Q: The target is a DUF3168 domain-containing protein, with this sequence: MTFDEIRIAIESRMVAWDGVPVAYDGAPNGPSVDTAIANQEPWVRLTIQHGDSFVAGLGSEPCVRRPGLIMCQVFTKDNQGSRQAYQIADSLAAHLQFWRTGHLETLASSVQRVGPSEGNYQLNVTTPFRVG

The starting minibinder is: SDSDDELVEIVLEFIEAALKKARKGKGFDKDQLMYIFETMLENLSKEQVERVLKRVMEIKEEIKEEGEENKAVKELFEAMIKALEKRLEEMEQQ

The predicted pose of the binder on its target:
């Protein structure tokens, strides 16, 4: 899979998630995301972080492996506790972890607490993937 | 495998997910979805675009027969079909 095919697979999977509005990296947000941001309602930003590609295998024909992370930044309203953010994180993890399509497969999701910032409470949900 | 069928199936999964959002009316952002969809089409061969278009037309007729068509679903189908047809025209001029 090329890097762009990896993007297509992950973005297609993320569109199927039945949760809060999602902002996709480089795409226009649209009314539901813009409203969520303006009103400090829950929303998610999806980004893809690629690791270093490397050659694997023995012999004369190289095989390329492409590790990476599906990065979901979860935003909820600050000063209302963290329960909603963790519930969204659980829903994201259930949707994204241990998923396989073609040569791409994902591993267990993890949560990193970022906490309050600029009126939002933030968690990061990271789901490692490998291709190859 | 990394076959042509797998990429077509991924794009079709996107289409079905986008239509589900349009049917619910919740979390539906047409311009966002169309931007993502159009960037996916740049990865497809002519034959793959033709297969996607054929399947989109079939899904449209199935939804119409089931009476599940709403304004958002209709607008999304029209936009996707236009994008697929435009892509085919561009590829025929190459």

A: The structures and binding effects here are computed predictions, which only experiments could confirm.

Q: What happens with D29E/N43Q, which lengthens a side chain in a binder loop and another in helix 2?

A: Computed binding goes down. Binder Glu29 keeps the hydrogen bonds to target Ser32 but loses aspartate's contact with Pro31, while binder Gln43 still hydrogen-bonds to target Asp4. Elsewhere, binder Tyr35 gains a hydrogen bond to target Gly26, and binder Phe14 loses its backbone bond to target Ser12. Neither change can be blamed alone, and the starting design remains the current lead.

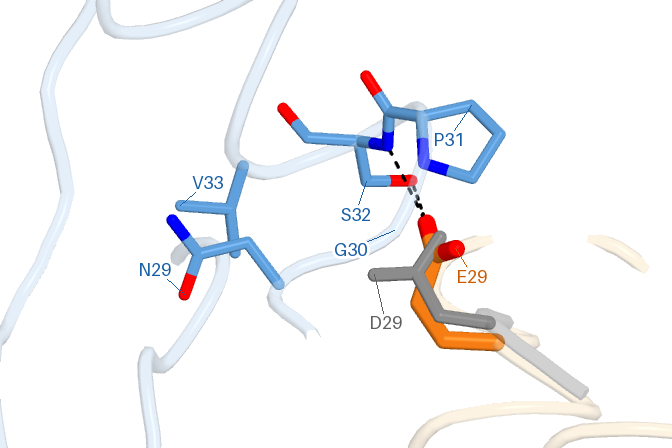
D29E near target Gly30, Pro31 and Ser32, with the old side chain gray, the new one orange and target residues blue. In every panel, a dashed line is a polar contact in that particular model; the discussion ignores those that don't recur across predictions.

Q: What about D29T alone?

A: Predicted affinity is far lower. Binder Asp29 lies against the target's Gly30, Pro31 and Ser32, hydrogen-bonding to both the backbone and side chain of that serine. With threonine, the binder cannot be placed reliably. A neutral, branched side chain is probably a poor substitute for the carboxylate there.

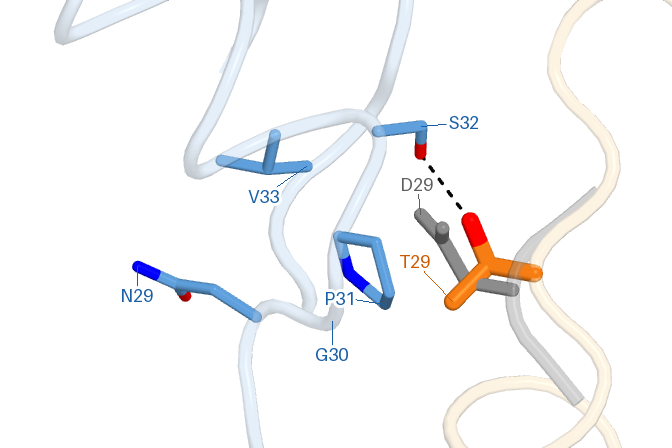
D29T beside the target stretch from Asn29 to Val33.

Q: How does Q32E, in helix 2, fare?

A: It is computed to be strongly unfavorable. Binder Gln32 hydrogen-bonds to the backbone of target Val22 and Asn29. Glutamate stays against target Tyr24 but trades those bonds for one to the backbone of Gly30. An amide can both donate and accept hydrogen bonds, whereas a carboxylate only accepts, so this site likely needs a donor or dislikes the charge.

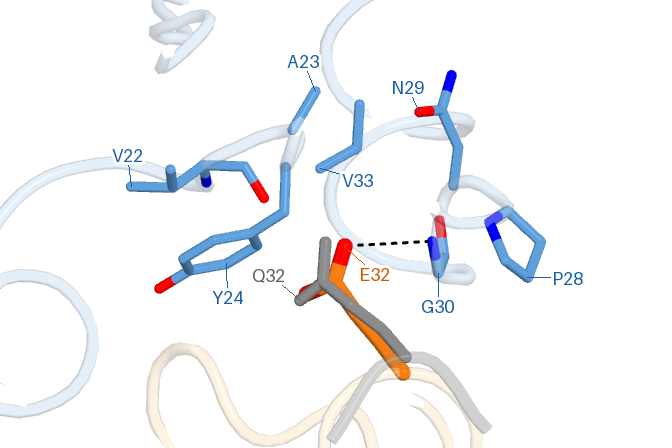
Q32E among target Val22, Tyr24, Asn29 and Gly30.

Q: And Y35A, a turn further along that helix?

A: The candidate is inferior by the score. Binder Tyr35 covers Ala27 and Pro28 in a target loop, while alanine reaches only the proline. The backbone hydrogen bond between binder Phe14 and target Ser12 also disappears. Aromatic rings often sit well against proline, and a methyl group probably offers too little surface.

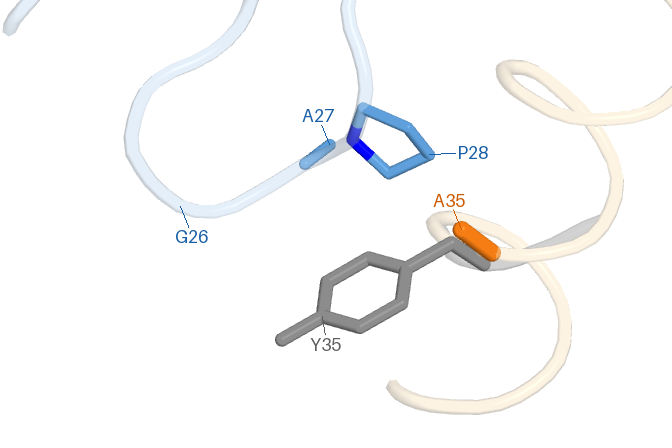
Y35A next to target Gly26, Ala27 and Pro28.

Q: What does Y35L do at the same position?

A: It lowers predicted affinity. Leucine touches target Ala27 and Pro28 just as tyrosine does, so the contacts alone don't explain the drop. Together with the alanine result, it suggests that tyrosine's flat ring or its hydroxyl supplies something these aliphatic side chains lack.

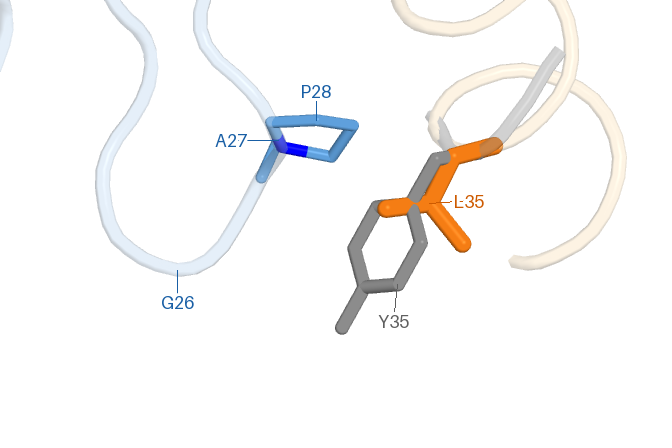
Y35L at the target loop from Gly26 to Pro28.

Q: What comes of I10Y/D29Q, pairing a helix 1 change with one in the loop?

A: Computed binding goes down sharply. In the current lead, binder Ile10 rests on target Ile8 and Ala9, and binder Asp29 bonds to target Ser32. The candidate has no dependable bound arrangement to compare. Losing the aspartate is a plausible cause, given D29T, though the bulky tyrosine may also contribute.

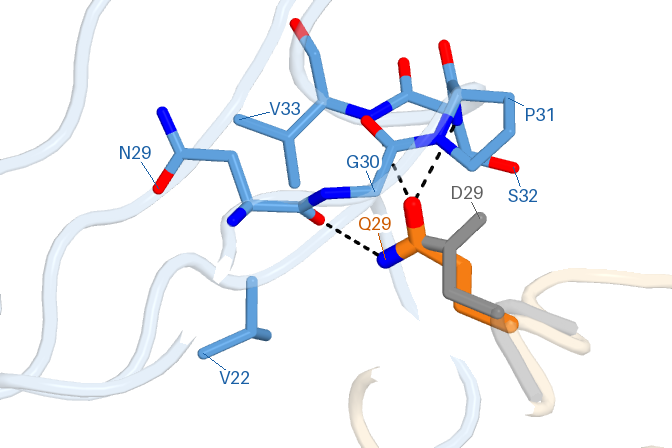
D29Q with target Val22 and the segment from Asn29 to Val33.

Q: How about A17Y/Q32E?

A: This pair is far inferior by the score. Binder Ala17, in helix 1, normally sits against target Val15 and Ala16, where a tyrosine might be crowded. However, the candidate's placement is too uncertain to read contacts from, and Q32E causes a large predicted loss alone, so the tyrosine's own effect is unknown.

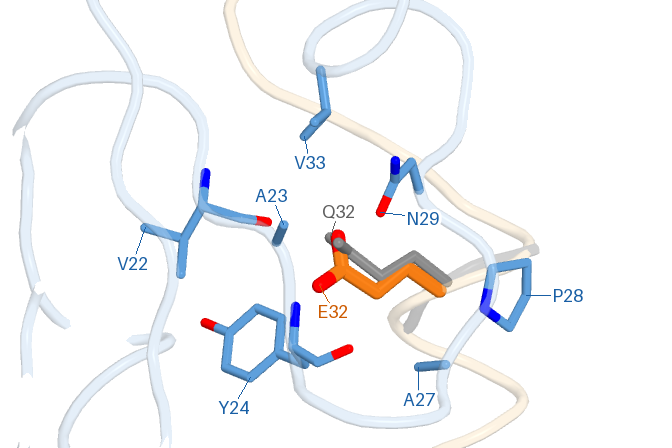
Q32E, with the variant laid onto the earlier design's pose, near target Val22, Tyr24 and Asn29.

Q: What is the result of S1L/I36L, at the binder's N-terminus and in helix 2?

A: Computed binding goes up, and the candidate becomes the current lead, carrying both changes forward. Binder position 1 makes no lasting target contact as either serine or leucine, and Leu36 leans on target Tyr24 as isoleucine does. Moving the side chain's branch point may improve the fit to that ring, but the contacts don't reveal which change matters.

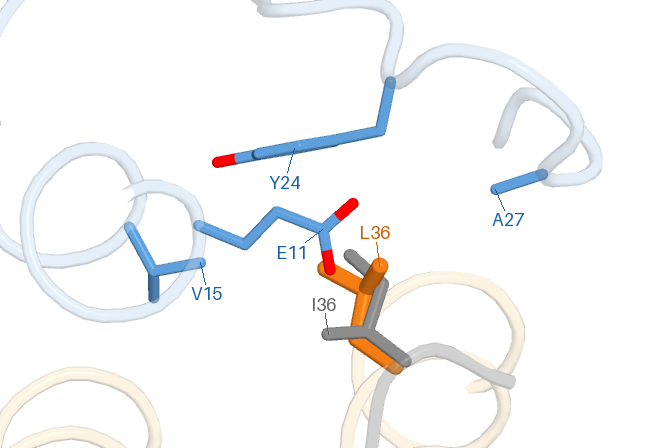
I36L amid target Glu11, Val15, Tyr24 and Ala27.

Q: On that background, what does F14G/N43V do?

A: The pair is computed to be unfavorable. Binder Phe14 lies across target Ser12 and Val15, which glycine only grazes, and binder Ala17 and Lys21 lose touch with Val15 as nearby contacts shift. Binder Val43 meets target Asp4 and Ile8 but cannot make asparagine's hydrogen bond to Asp4. Lost packing, the missing bond and glycine's tendency to loosen helices could all contribute.

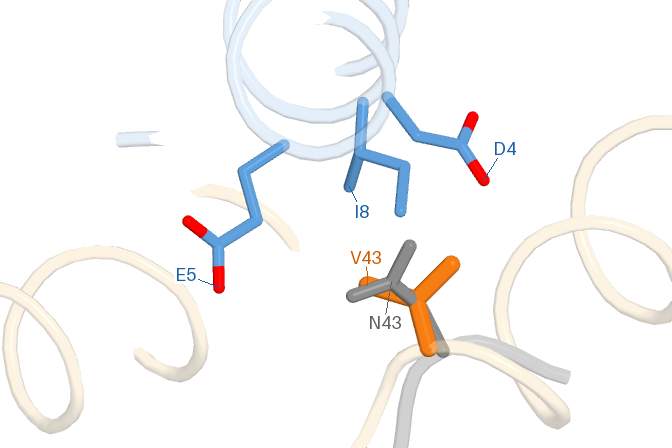
N43V facing target Asp4, Glu5 and Ile8.

Q: And I10A/Y35L?

A: Predicted affinity is much lower. Binder Ala10 gains a backbone hydrogen bond to target Ser12 but gives up isoleucine's packing against Ile8 and Ala9. Binder Leu35 still meets target Ala27 and Pro28. Y35L alone has a milder cost in the starting design, which suggests that removing hydrophobic bulk at position 10 adds to the damage.

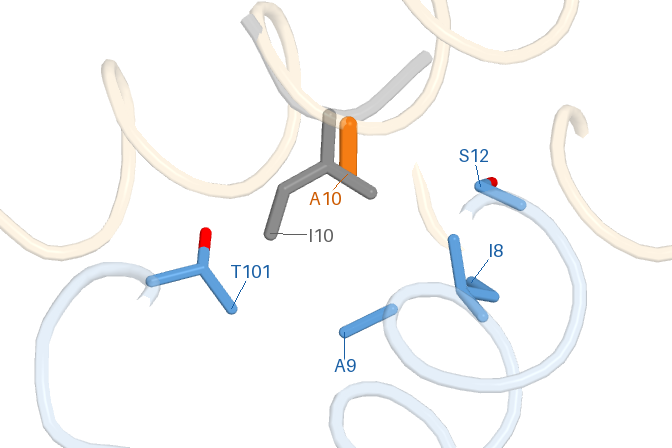
I10A near target Ile8, Ala9, Ser12 and Thr101.

Q: What about D4E, early in the binder's helix 1?

A: Computed binding is essentially unchanged, so the current lead keeps its aspartate. Neither side chain engages the target steadily, and the charge stays the same, which probably leaves the interface undisturbed.

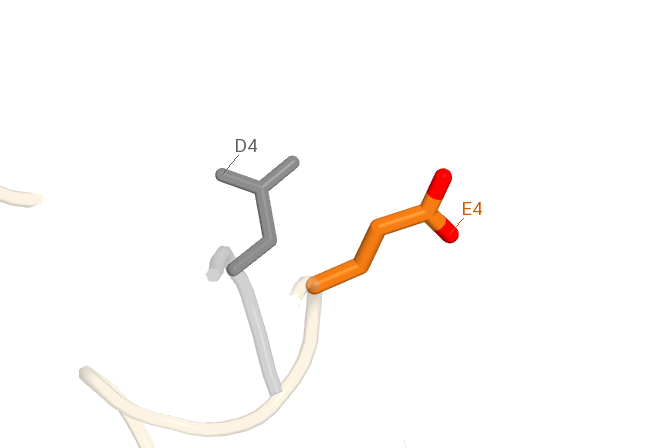
D4E on the binder, with no target residue close enough to be drawn.

Q: How does K24N/M40L, spanning helices 1 and 2, turn out?

A: It is computed to be highly unfavorable. Binder Lys24 forms a salt bridge with target Asp18, whereas the shorter, neutral asparagine finds no steady partner. Binder Met40 reaches target Ile8 and Ser12, while leucine keeps only Ile8. Both the charge pair and methionine's flexible reach may matter, but their effects can't be separated here.

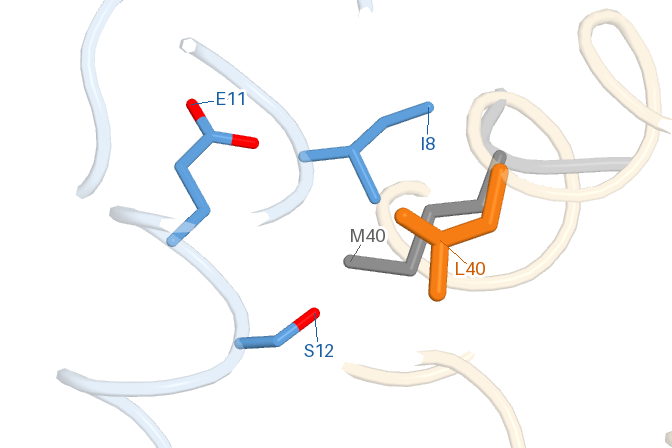
M40L beside target Ile8, Glu11 and Ser12.

Q: What happens with M40N/N43R, both in helix 2?

A: Computed binding goes down steeply. Binder Arg43 replaces asparagine's hydrogen bond with salt bridges to target Asp4 and Glu5, while binder Asn40 touches target Ile8 but loses Ser12. A polar amide against that hydrophobic isoleucine may cost more than the salt bridges return, since charged groups must shed water to pair. The arginine could also be a poor fit itself.

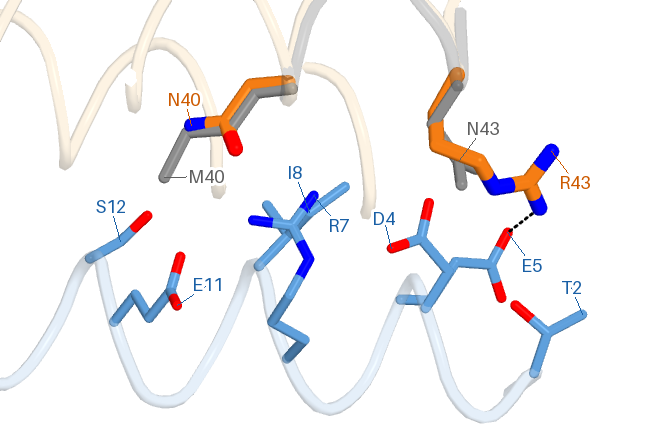
N43R and M40N along target Asp4, Glu5, Ile8 and Ser12.

Q: What does the charge reversal E6R do in helix 1?

A: Predicted affinity stays about level, and the change is not kept. Binder Glu6 touches target Gly102. Arginine retains that contact and also reaches target Thr101, forming a hydrogen bond. That bond may do little more than replace bonds to water.

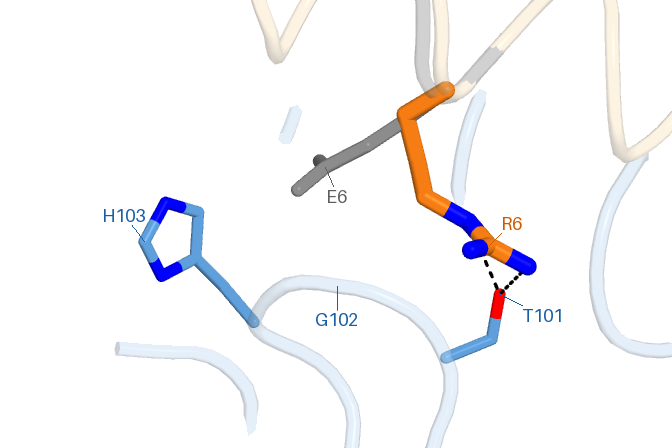
E6R alongside target Thr101, Gly102 and His103.

Q: And D29N/L36V?

A: By the score, it is greatly inferior. The current lead sets Asp29 against target Ser32 and Leu36 against target Tyr24, but no trustworthy complex emerges for the candidate. Asparagine has aspartate's shape without its charge, and valine is shorter than leucine. Either could be responsible, although the result fits the other losses seen when binder Asp29 is replaced.

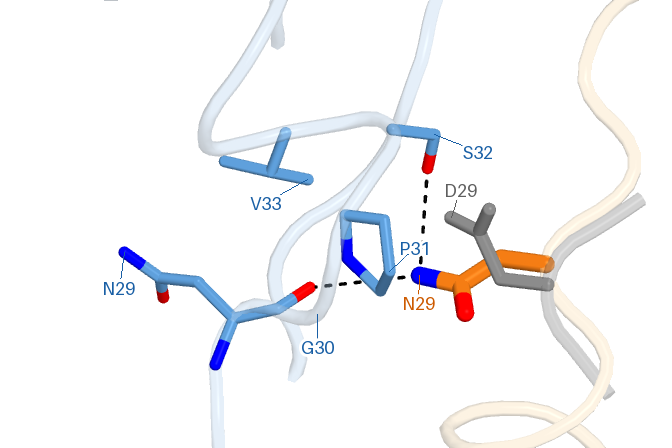
D29N by target Gly30, Pro31 and Ser32.

Q: How does F14M, in the middle of helix 1, compare?

A: Predicted affinity is lower. Methionine contacts target Ser12 and Val15, as phenylalanine does, so no lost partner accounts for it. A rigid, broad ring may cover this part of the target helix better than a flexible chain.

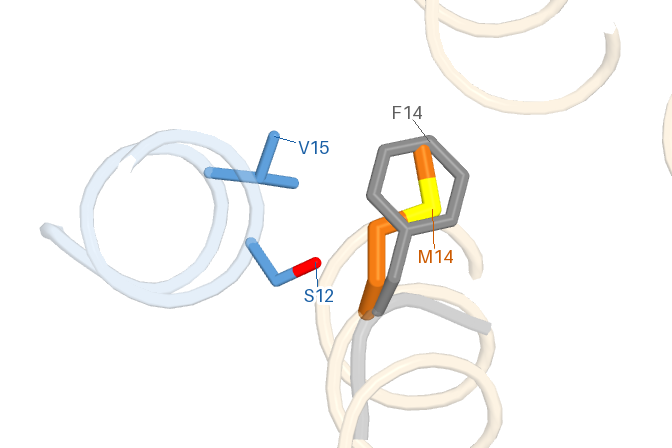
F14M opposite target Ser12 and Val15.

Q: What about E47R, in helix 3?

A: It is computed to be roughly neutral, and the current lead stands. Binder position 47 has no persistent contact with the target as glutamate or arginine, which probably explains why even reversing its charge matters so little.

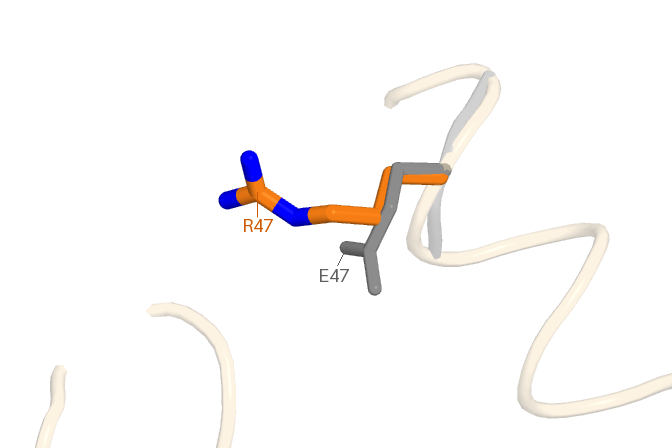
E47R on the binder, with no target residue near enough to appear.

Q: What comes of E6M/E13Y, replacing two glutamates in helix 1?

A: Predicted affinity is higher, and both changes enter the current lead. Binder Met6 keeps the contact with target Gly102 and adds target Met1. Where binder Glu13 has no steady partner, Tyr13 lies along target Ser12, Arg13 and Ala16 and hydrogen-bonds to the arginine. The wider contact surface is a likely reason, though neither change can take the credit alone.

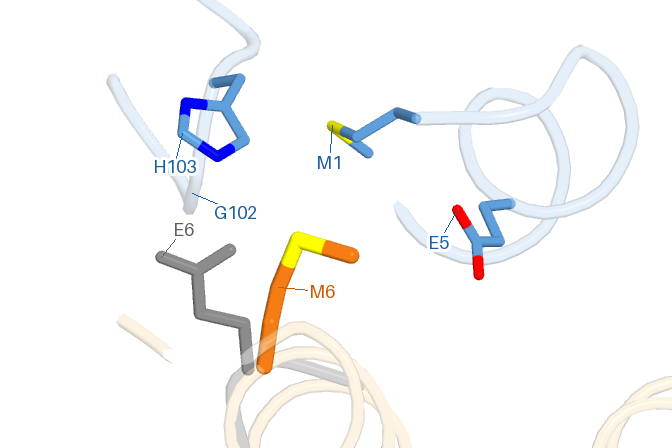
E6M among target Met1, Glu5, Gly102 and His103.

Q: And L7M, in the same helix?

A: It is superior by the score and joins the current lead. Binder Leu7 touches target Ile8, and methionine holds that contact while extending to target Glu5. Its longer, unbranched chain can probably lie along the nonpolar part of the glutamate without leaving the isoleucine.

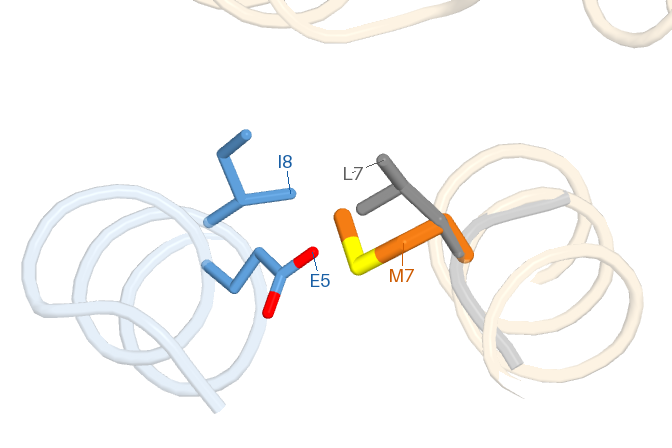
L7M next to target Glu5 and Ile8.

Q: Which design is best overall?

A: The one carrying S1L/E6M/L7M/E13Y/I36L, whose predicted affinity is far higher than the starting design's. Its interface is modelled with confidence, and binder Leu1 now touches target Gly102.

Its sequence is: LDSDDMMVEIVLYFIEAALKKARKGKGFDKDQLMYLFETMLENLSKEQVERVLKRVMEIKEEIKEEGEENKAVKELFEAMIKALEKRLEEMEQQ

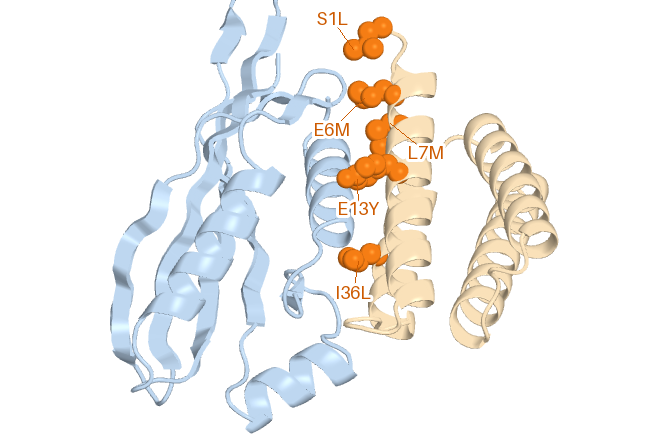
The whole final complex, with the target pale blue, the binder pale orange and side chains that differ from the start as orange spheres.

Q: What does this target want from a binder?

A: The predictions favor broad, mostly hydrophobic coverage of the target helix from Glu5 to Ala16. The binder supplies it with flexible Met7 and Met40, branched Ile10, aromatic Tyr13 and Phe14, small Ala17 and aliphatic Leu33, while Met6 extends the surface to target Met1 and Gly102. Alongside, the favored design places Tyr35 over target Ala27 and Pro28, and Leu36 against target Tyr24.

They also favor closely matched polar groups, most clearly binder Asp29 at target Ser32 and the amide of binder Gln32 at the backbone of target Val22 and Asn29. Binder Lys24, Thr39 and Asn43 pair with target Asp18, Arg7 and Asp4, respectively, though no candidate isolates their worth.

The predictions argue against replacing binder Asp29, making position 32 acidic or removing the rings at 14 and 35. Less directly, paired changes warn against shrinking position 10 or giving up Met40. Changes away from the interface, at binder positions 4 and 47, do little, and an added hydrogen bond or salt bridge does not by itself ensure higher predicted affinity.